Q: The target is a Halobacterial output domain-containing protein from Natrialbaceae: MNTLINADDSSTAVTSAITADWDADTENTPVYAIVFAVAEAEGVDPVDLPPLYETIDPEALNDLLSSRDDSTVATVEFEYAGYAVTVSGEGTVTVRSDSP

The starting antibody Fv, numbered sequentially along each chain, is: VH: QVQLQQSGPRLVRPSQTLSLTCAISGDSIDMRFFLWSWIRQSPSRGLEWLGRTQYKSEWNNYYAVSVKSRITVNPDTSRNQFTLQLNSVTPEDTALYYCARIDLLLYSRSALEYWGQGTLVTVSS VL: QSALTQPASVSGSPGQSITISCTGTSSDIGGYNYVSWYQQHPDKAPKVLLYDVSYRRSGVSSRFSGSKSGNTASLTISGLQAEDQADYHCSSLDDDDRLVFGGGTKLTVL

Modelled complex:
Amino acid sequence: MNTLINADDSSTAVTSAITADWDADTENTPVYAIVFAVAEAEGVDPVDLPPLYETIDPEALNDLLSSRDDSTVATVEFEYAGYAVTVSGEGTVTVRSDSP
Amino acid sequence: QVQLQQSGPRLVRPSQTLSLTCAISGDSIDMRFFLWSWIRQSPSRGLEWLGRTQYKSEWNNYYAVSVKSRITVNPDTSRNQFTLQLNSVTPEDTALYYCARIDLLLYSRSALEYWGQGTLVTVSS
Amino acid sequence: QSALTQPASVSGSPGQSITISCTGTSSDIGGYNYVSWYQQHPDKAPKVLLYDVSYRRSGVSSRFSGSKSGNTASLTISGLQAEDQADYHCSSLDDDDRLVFGGGTKLTVL
């Protein structure tokens, strides 16, 4: 899991952002990348997070982003465990805390 | 595509050791959020959970009380597989044996999401 | 003997709704929300339909729903179809974090 602290949001107070990669051809699926990145942001074990399936269907999300027939899927955005999550079809997960 | 492929002998003599293998493709066995389980099924007992192994910095095993004294589950990371070893078998151990996976991140702690094809093991002289 | 009690068989006609019960104790179904339901066609491995009482596995029809009250969990199949004819198993974790199953229910579609 690749993790970066990024402060490119110039309009707000201190914002923490974690960036991770996902890859359709490996075990590092969109869902795992999301859960690991949010767990890192929250400072907890991934199994202690609220279950992702209460927020979004994990198999459907993986299928949507990993589809080779739908290369035009650009971005999925949702809130999970109090974080803003952005997942790109290009292999990037960004997790932001919107709390000041 | 995750697949669990089972292998092992179909006939075992009483008092011997039953040994079955579950080979995994599509995921690595040592990801720490998987529980790798053995379950068996017979007409008289239905489905019966036997035990599981989990990698969490080291391999940790947990077994059903009914078989705890006779069972070992052995992971093999280099072959991406895990085995069931049940000692001192009797005809009551005759059953259809399955391996299965629980994914603690995607689903419930108790949801056996992927199953092997099953291996019917007969214990008979 | 099974740790959880299910009826041995249930039947219904196409289009009807049926319910399969799964009864345990306060040490399993009554104490926790780790109830799962499996469908098993002849000569096939079981497939998980529902987990955590009421959540459907991705791709499972909304005709399948789950609930629980006290020590009893229920699987309801609405709009019964011929392909629903199968064995159905419930499971739960218990106080010792061990997985326990019901005895199974054979559903016949008339």
């Amino acid at each position: 899991m690749n993790t970066l602290i990024n402060a490119d949001d110039s309009s707000t107070a201190v914002t923490s952002a974690i960036t991770a990669d996902w890859d359709a051809d490996t075990e590092n699926t969109p869902v795992y990348a999301i859960v690991f990145a949010v767990a890192e942001a929250e400072g907890v074990d991934p199994v202690d997070l609220p279950p992702l399936y209460e927020t979004i269907d994990p198999e459907a999300l993986n299928d949507l982003l990993s589809s080779r027939d739908d290369s035009t899927v650009a971005t999925v955005e949702f809130e999970y465990a109090g974080y803003a999550v952005t997942v790109s079809g290009e292999g990037t997960v960004t997790v932001r805390s919107d709390s000041p | 595509q995750v697949q669990l492929q089972q292998s092992g002998p179909r006939l075992v003599r009483p008092s011997q050791t039953l040994s079955l293998t579950c080979a995994i493709s599509g995921d690595s066995i040592d990801m720490r959020f998987f529980l790798w389980s053995w379950i068996r099924q017979s007409p008289s007992r239905g489905l019966e959970w036997l035990g599981r192994t989990q990698y969490k910095s080291e391999w940790n095993n947990y077994y059903a009380v009914s078989v705890k004294s006779r069972i070992t589950v052995n992971p093999d990371t280099s072959r991406n597989q895990f085995t069931l070893q049940l000692n001192s078998v009797t005809p009551e151990d005759t059953a259809l044996y399955y391996c299965a996976r629980i994914d603690l991140l995607l689903y419930s702690r108790s949801a056996l999401e992927y199953w092997g094809q099953g291996t019917l093991v007969t214990v008979s002289s | 003997q099974s740790a959880l009690t299910q009826p041995a068989s249930v039947s219904g006609s196409p289009g009807q709704s049926i319910t399969i019960s799964c009864t345990g104790t306060s040490s399993d179904i009554g104490g926790y929300n780790y109830v799962s339901w499996y469908q098993q066609h002849p000569d096939k491995a079981p497939k998980v339909l529902l987990y955590d009482v009421s959540y459907r596995r991705s791709g499972v029809s909304s005709r399948f729903s789950g609930s629980k009250s006290g020590n009893t969990a229920s699987l309801t199949i609405s709009g019964l179809q011929a392909e629903d004819q199968a064995d159905y198993h419930c499971s739960s974790l218990d106080d010792d974090d061990r997985l326990v199953f019901g005895g199974g229910t054979k559903l016949t579609v008339l």

A: All structures and binding changes discussed here are computed predictions, not measurements.

Q: Compared with the starting sequence, does heavy-chain F33Q/Y107K with light-chain Y55R improve binding?

A: No, predicted binding declines sharply. Originally, heavy-chain F33 rests on target F36, P46 and V47, heavy-chain Y107 hydrogen-bonds to target E59, and light-chain Y55 lies against target Y53 and E54. The mutant cannot be placed reliably, so its contacts are unknown. Trading aromatic rings for flexible polar side chains plausibly costs packing.

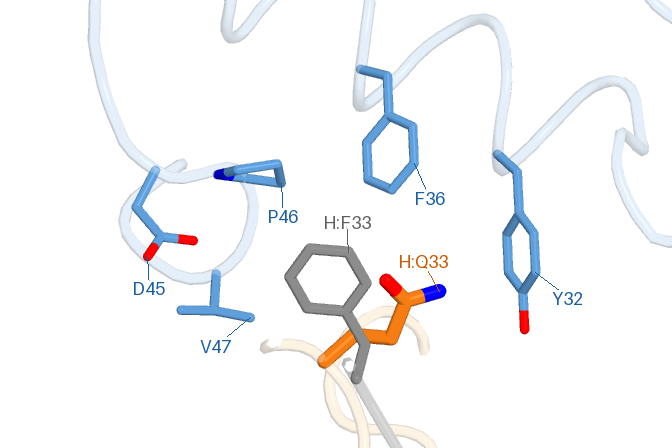
Heavy-chain F33Q, with the old side chain gray and the new one orange, near target Y32, F36, P46 and V47 in blue. Dashes in these pictures mark polar contacts in a single prediction; some don't hold up in repeat predictions, and the text doesn't count them.

Q: Does heavy-chain I29R/R32E leave binding unchanged?

A: No, predicted binding rises greatly, and this becomes the parent sequence. Heavy-chain I29 has no stable contact, whereas R29 lies against target Y32 and hydrogen-bonds to it, as arginine's long stem and polar tip allow. Heavy-chain R32E gives up a salt bridge to target D45 and only grazes V47.

Elsewhere, heavy-chain L105 and L106 gain backbone hydrogen bonds to target L52 and Y53, respectively, while some packing on target Y32, V47 and E54 is lost. A better-seated CDR-H3 loop may explain the gain, but neither replacement can be credited alone.

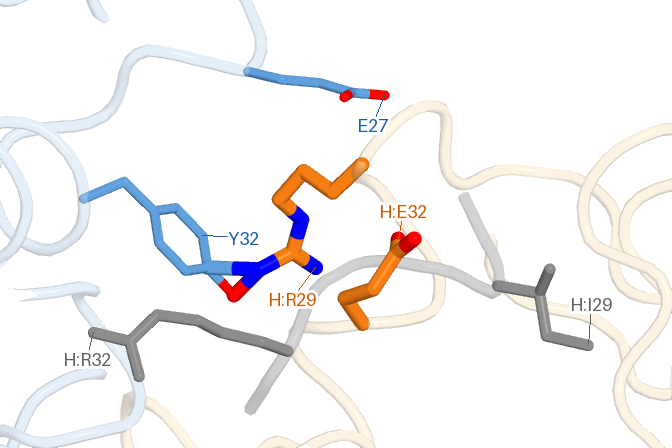
Heavy-chain I29R/R32E near target E27 and Y32, with the old binder laid onto the new pose.

Q: Tell me whether heavy-chain R29S/L106I/S108R affects binding.

A: It seems to: modelled binding weakens greatly, with no dependable arrangement of the complex. In the parent sequence, heavy-chain L106 nestles among target V31, Y32, L52 and P58, and heavy-chain S108 meets target Y53. Isoleucine's different branching or arginine's bulk may fit poorly, and serine is probably too short to replace heavy-chain R29 against target Y32.

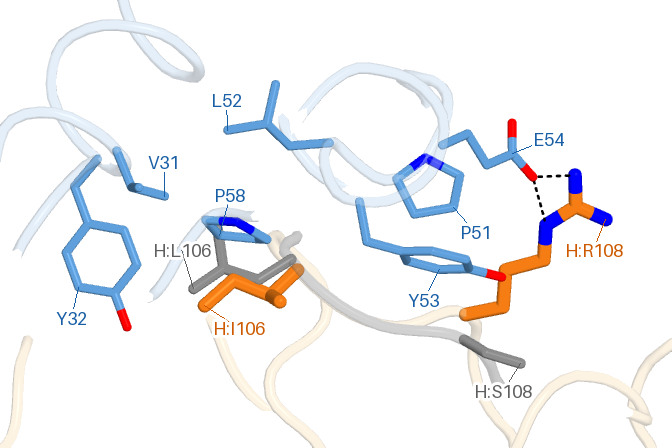
Heavy-chain L106I/S108R near target V31, Y32, L52, Y53 and P58.

Q: I'm considering ordering heavy-chain R29I/L112F with light-chain R57P. Does it bind better or worse than the parent sequence?

A: Worse; predicted binding drops steeply. Restoring heavy-chain I29 removes that position's contacts with target Y32, and light-chain R57P loses a salt bridge to target E59. Heavy-chain position 112 has no lasting contact either way. Heavy-chain L105 also loses its backbone bond to target L52, and new contacts, including a salt bridge from heavy-chain K56 to target D45, apparently cannot compensate.

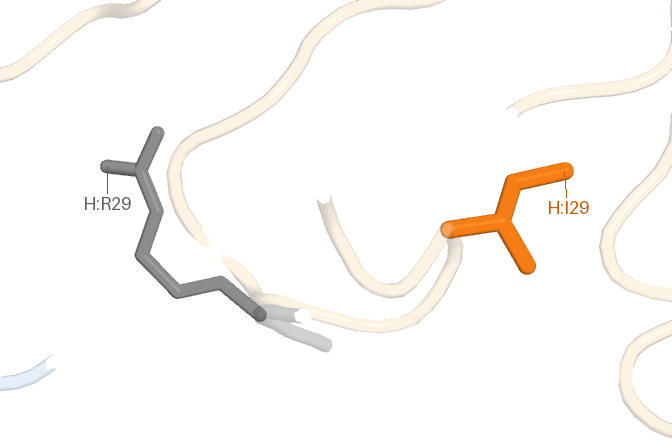
Heavy-chain R29I, with the old binder laid onto the new pose.

Q: I only have budget for mutants that improve binding. Does heavy-chain F33V/L105F qualify?

A: It doesn't; computed binding falls a long way, and no trustworthy complex emerges. Heavy-chain L105 occupies a hydrophobic patch formed by target Y32, V35, F36, P46 and V47, with heavy-chain F33 covering target F36 and P46 alongside. Phenylalanine may crowd the patch, while valine may leave its edge uncovered.

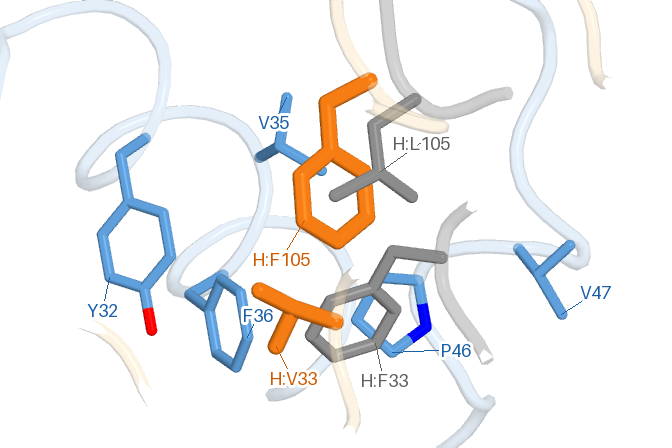
Heavy-chain F33V/L105F near target Y32, V35, F36, P46 and V47.

Q: Compared with the parent sequence, does heavy-chain I102A with light-chain S54N improve binding?

A: Yes, predicted binding improves, and both replacements join the parent sequence. Neither position steadily touches the target before or after, but heavy-chain L104 now packs against target V47. The smaller alanine may let CDR-H3 settle differently, though the light-chain replacement could also contribute.

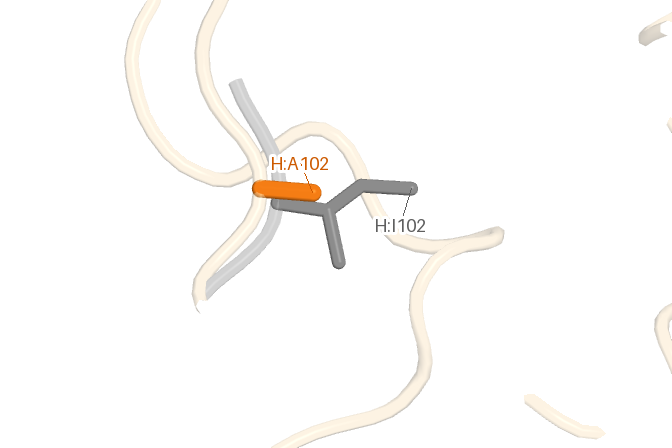
Heavy-chain I102A, with no target residue close enough to show.

Q: Does heavy-chain F33K/K56H/S108L leave binding unchanged?

A: No, modelled binding goes down sharply, and the mutant's placement is uncertain. Lysine puts a charge where heavy-chain F33 meets nonpolar target F36 and P46, a likely mismatch. Leucine may be too large where heavy-chain S108 meets target Y53. Heavy-chain K56 only brushes target D48, so it has little contact to lose.

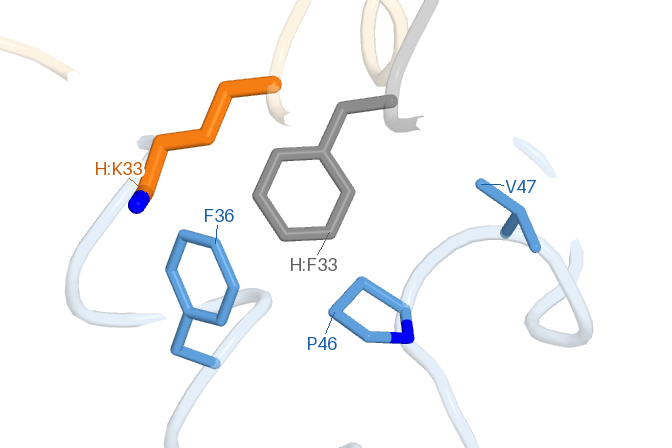
Heavy-chain F33K near target F36, P46 and V47.

Q: Tell me whether heavy-chain L35A with light-chain Y32L/N33A affects binding.

A: It seems to: predicted binding improves, and this mutant becomes the parent sequence. These CDR-H1 and CDR-L1 positions make no persistent target contact in either version, so the contacts don't explain the gain.

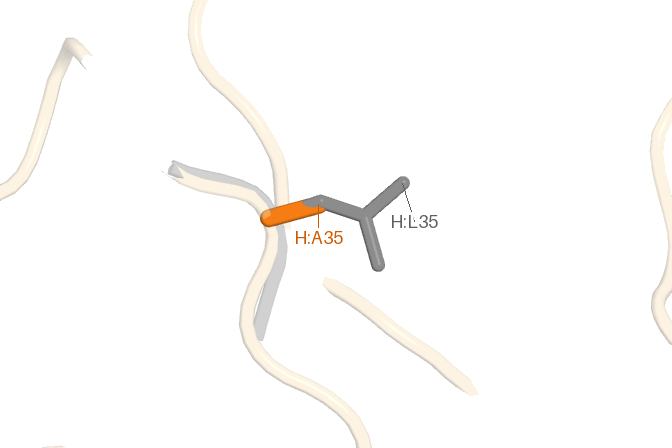
Heavy-chain L35A, with no target residue near enough to draw.

Q: Would heavy-chain R29W/L104V with light-chain D52F bind better or worse than the parent sequence?

A: Much worse, by the prediction. Heavy-chain W29 spreads over target E27, N28, Y32 and F36 and bonds to the E27 backbone, but loses arginine's hydrogen bond to Y32. The shorter heavy-chain V104 scarcely reaches target V47. Light-chain F52 stays against target Y53 without aspartate's hydrogen bond. These losses seem to outweigh the additions, which include a bond from light-chain Y55 to target D57.

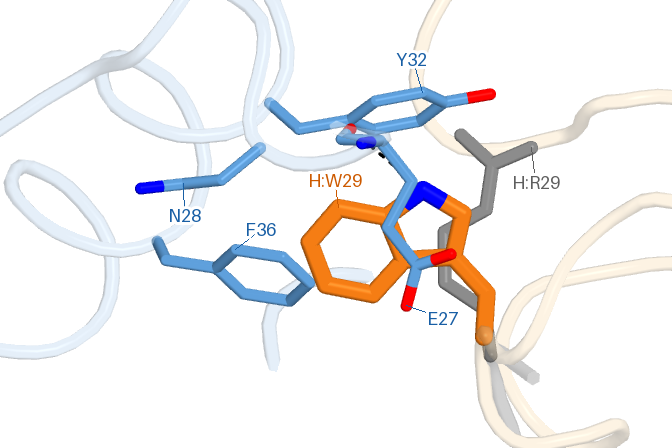
Heavy-chain R29W near target E27, N28, Y32 and F36.

Q: If I pay only for improved binding, does heavy-chain S28Y/L106F/Y107R qualify?

A: It doesn't; expected binding is far lower. Heavy-chain Y28 leans on target E27 without serine's hydrogen bonds. Heavy-chain F106 reaches target V35 but leaves L52, and heavy-chain R107 forms a salt bridge with target E59 but gives up packing on P58. Target Y32 also loses its contacts with heavy-chain D103 and L105, suggesting that the loop is disturbed.

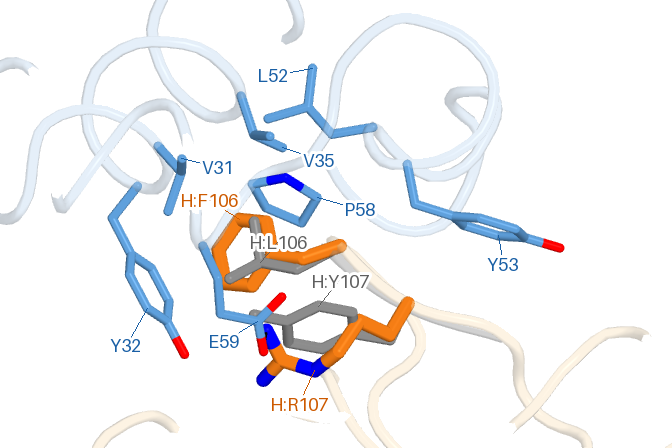
Heavy-chain L106F/Y107R near target Y32, V35, L52, P58 and E59.

Q: Does heavy-chain L105R with light-chain Y34L improve on the parent sequence?

A: No, computed binding declines severely, leaving no reliable structure to inspect. Arginine would bring a charge into the hydrophobic patch around heavy-chain L105. That seems the likelier cause, since light-chain Y34 only skims target Y53.

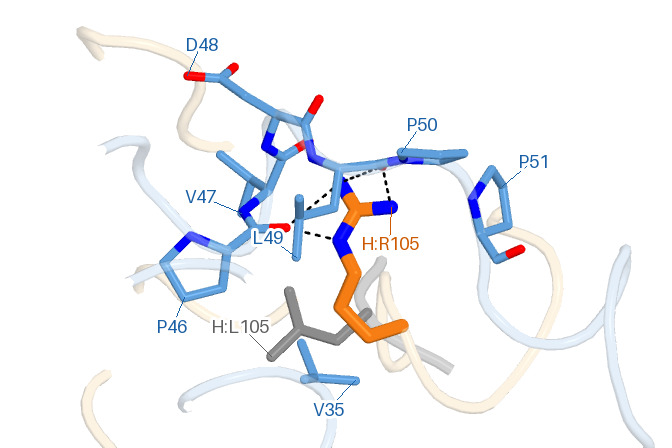
Heavy-chain L105R near target V35, P46, V47 and D48.

Q: Does heavy-chain N60Y/Y107Q with light-chain Y55F leave binding unchanged?

A: No, predicted binding goes down. Heavy-chain Q107 keeps the hydrogen bond to target E59 but lacks tyrosine's packing against P58 and E59. Light-chain F55 still rests on target Y53, and heavy-chain position 60 has no stable contact either way, so the missing ring at 107 is a plausible cause.

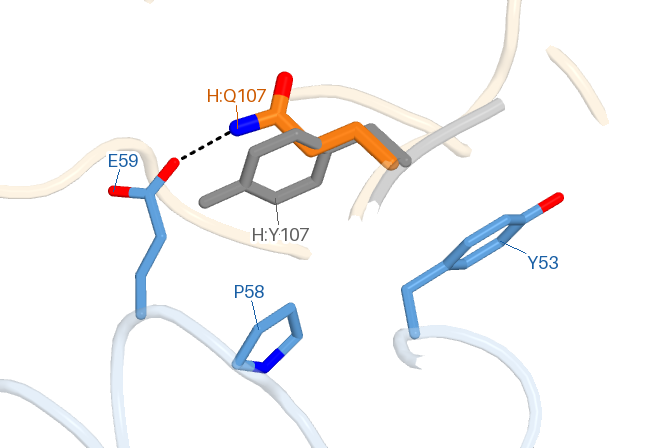
Heavy-chain Y107Q near target Y53, P58 and E59.

Q: Tell me whether heavy-chain D27N/E32W affects binding.

A: It doesn't appear to; modelled binding is about the same, and the parent sequence stays. Heavy-chain D27N removes a negative charge near target E27 and packs against it, but heavy-chain S28 loses its hydrogen bonds to that glutamate. The effects may cancel. Heavy-chain W32, like the glutamate it replaces, hardly reaches target V47.

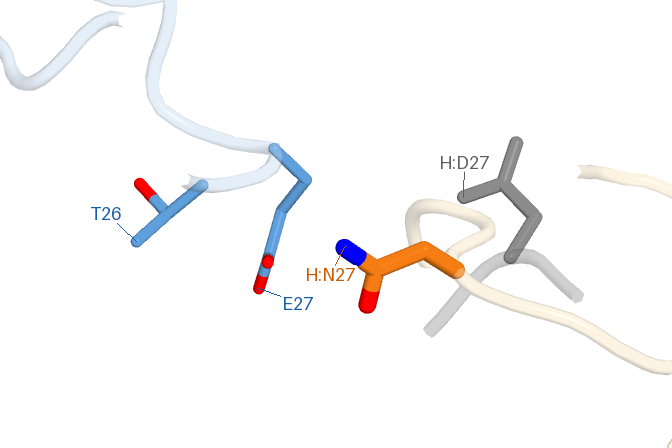
Heavy-chain D27N near target T26 and E27.

Q: I'm deciding whether to order heavy-chain L106W/Y107F with light-chain S58R. Is it better or worse?

A: Worse; predicted binding drops greatly, and the new contacts cannot be assigned. Tryptophan may overfill the space heavy-chain L106 occupies, and heavy-chain Y107F removes the hydroxyl suited to bonding with target E59. Light-chain S58 also adjoins that glutamate, but an opposite charge there does not rescue the combination.

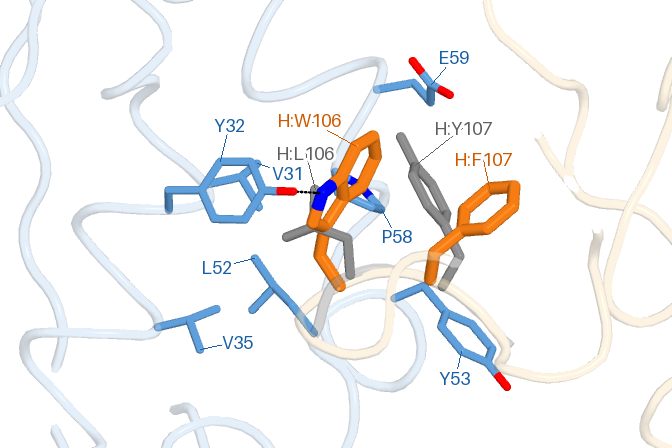
Heavy-chain L106W/Y107F near target V31, Y32, L52, P58 and E59.

Q: Does heavy-chain S28E/S108F qualify as an improvement worth my budget?

A: It doesn't; computed binding falls steeply. Heavy-chain E28 loses serine's hydrogen bonds and makes only slight contact with target E27, whose like charge probably repels it. Heavy-chain F108 lies against target P51 instead of Y53, perhaps because the ring cannot fit where serine sits.

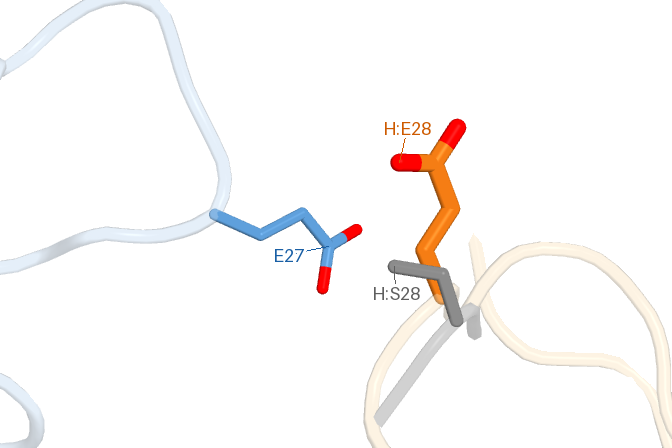
Heavy-chain S28E near target E27.

Q: Compared with the parent sequence, does heavy-chain S28A/L105F improve binding?

A: No, predicted binding declines greatly. Lacking a hydroxyl, heavy-chain A28 no longer holds target E27. Heavy-chain F105 keeps leucine's packing partners and its backbone bond to target L52. The lost bonds may matter, but heavy-chain D27N/E32W loses them with no net cost, so a strained phenylalanine fit remains possible too.

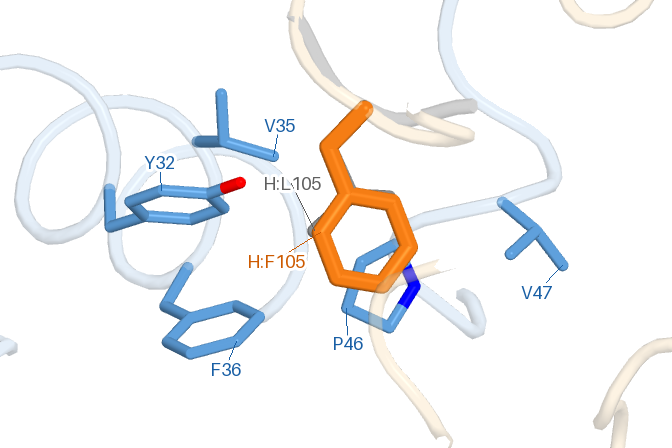
Heavy-chain L105F near target Y32, V35, F36, P46 and V47.

Q: Does heavy-chain L105R/S108M leave binding unchanged?

A: No, modelled binding goes far down, without a convincing bound arrangement. Heavy-chain L105R again offers a charged group to a nonpolar surface, and methionine may crowd the spot where heavy-chain S108 meets target Y53.

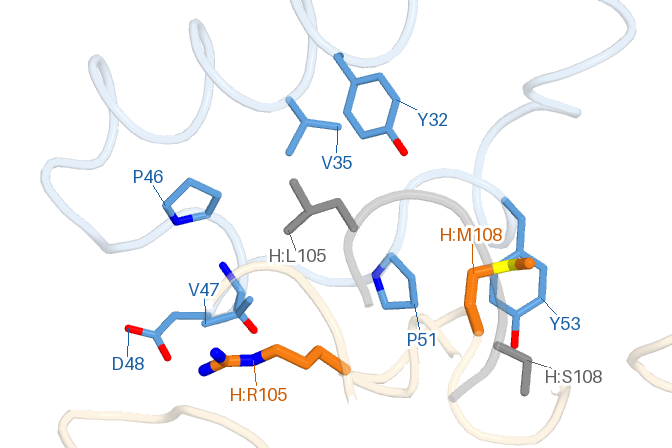
Heavy-chain L105R/S108M near target Y32, V35, P46, V47 and Y53, with the mutant laid onto the earlier design's pose.

Q: Which sequence comes out best overall?

A: The one carrying heavy-chain I29R/R32E/L35A/I102A and light-chain Y32L/N33A/S54N. It has a confidently modelled interface and is predicted to bind far better than the start: VH: QVQLQQSGPRLVRPSQTLSLTCAISGDSRDMEFFAWSWIRQSPSRGLEWLGRTQYKSEWNNYYAVSVKSRITVNPDTSRNQFTLQLNSVTPEDTALYYCARADLLLYSRSALEYWGQGTLVTVSS VL: QSALTQPASVSGSPGQSITISCTGTSSDIGGLAYVSWYQQHPDKAPKVLLYDVNYRRSGVSSRFSGSKSGNTASLTISGLQAEDQADYHCSSLDDDDRLVFGGGTKLTVL

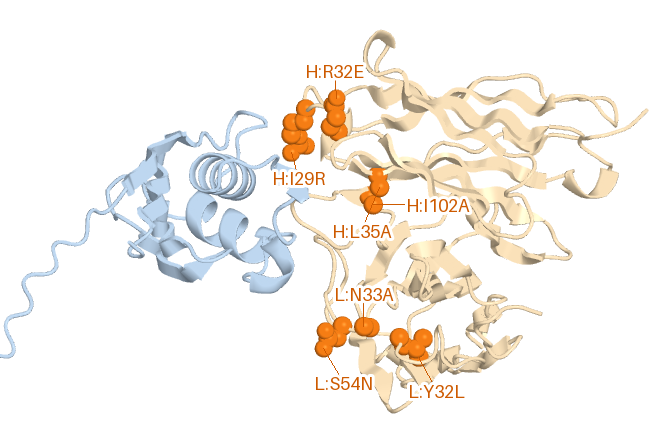
The final complex, with the target pale blue, the binder pale orange and side chains that differ from the start as orange spheres.

Q: What does this target want from a binder?

A: The predictions favor a hydrophobic center: heavy-chain L105 and L106 against the helical surface around target Y32, with backbone bonds to target L52 and Y53, flanked by heavy-chain F33 on target F36 and P46 and heavy-chain L104 on target V47.

Around it, they favor side chains that both pack and hydrogen-bond: heavy-chain R29 at target Y32, heavy-chain Y107 at target E59, and light-chain D52 at target Y53, which light-chain Y51 and Y55 also contact. Small serines suit heavy-chain 28, beside target E27, and heavy-chain 108, beside target Y53.

They disfavor charge at heavy-chain 33 or 105, larger rings at 105 or 106, bulk at 108, an acid at 28 and losing the tyrosine at 107. Because every mutant combines replacements, each single-position preference remains an inference.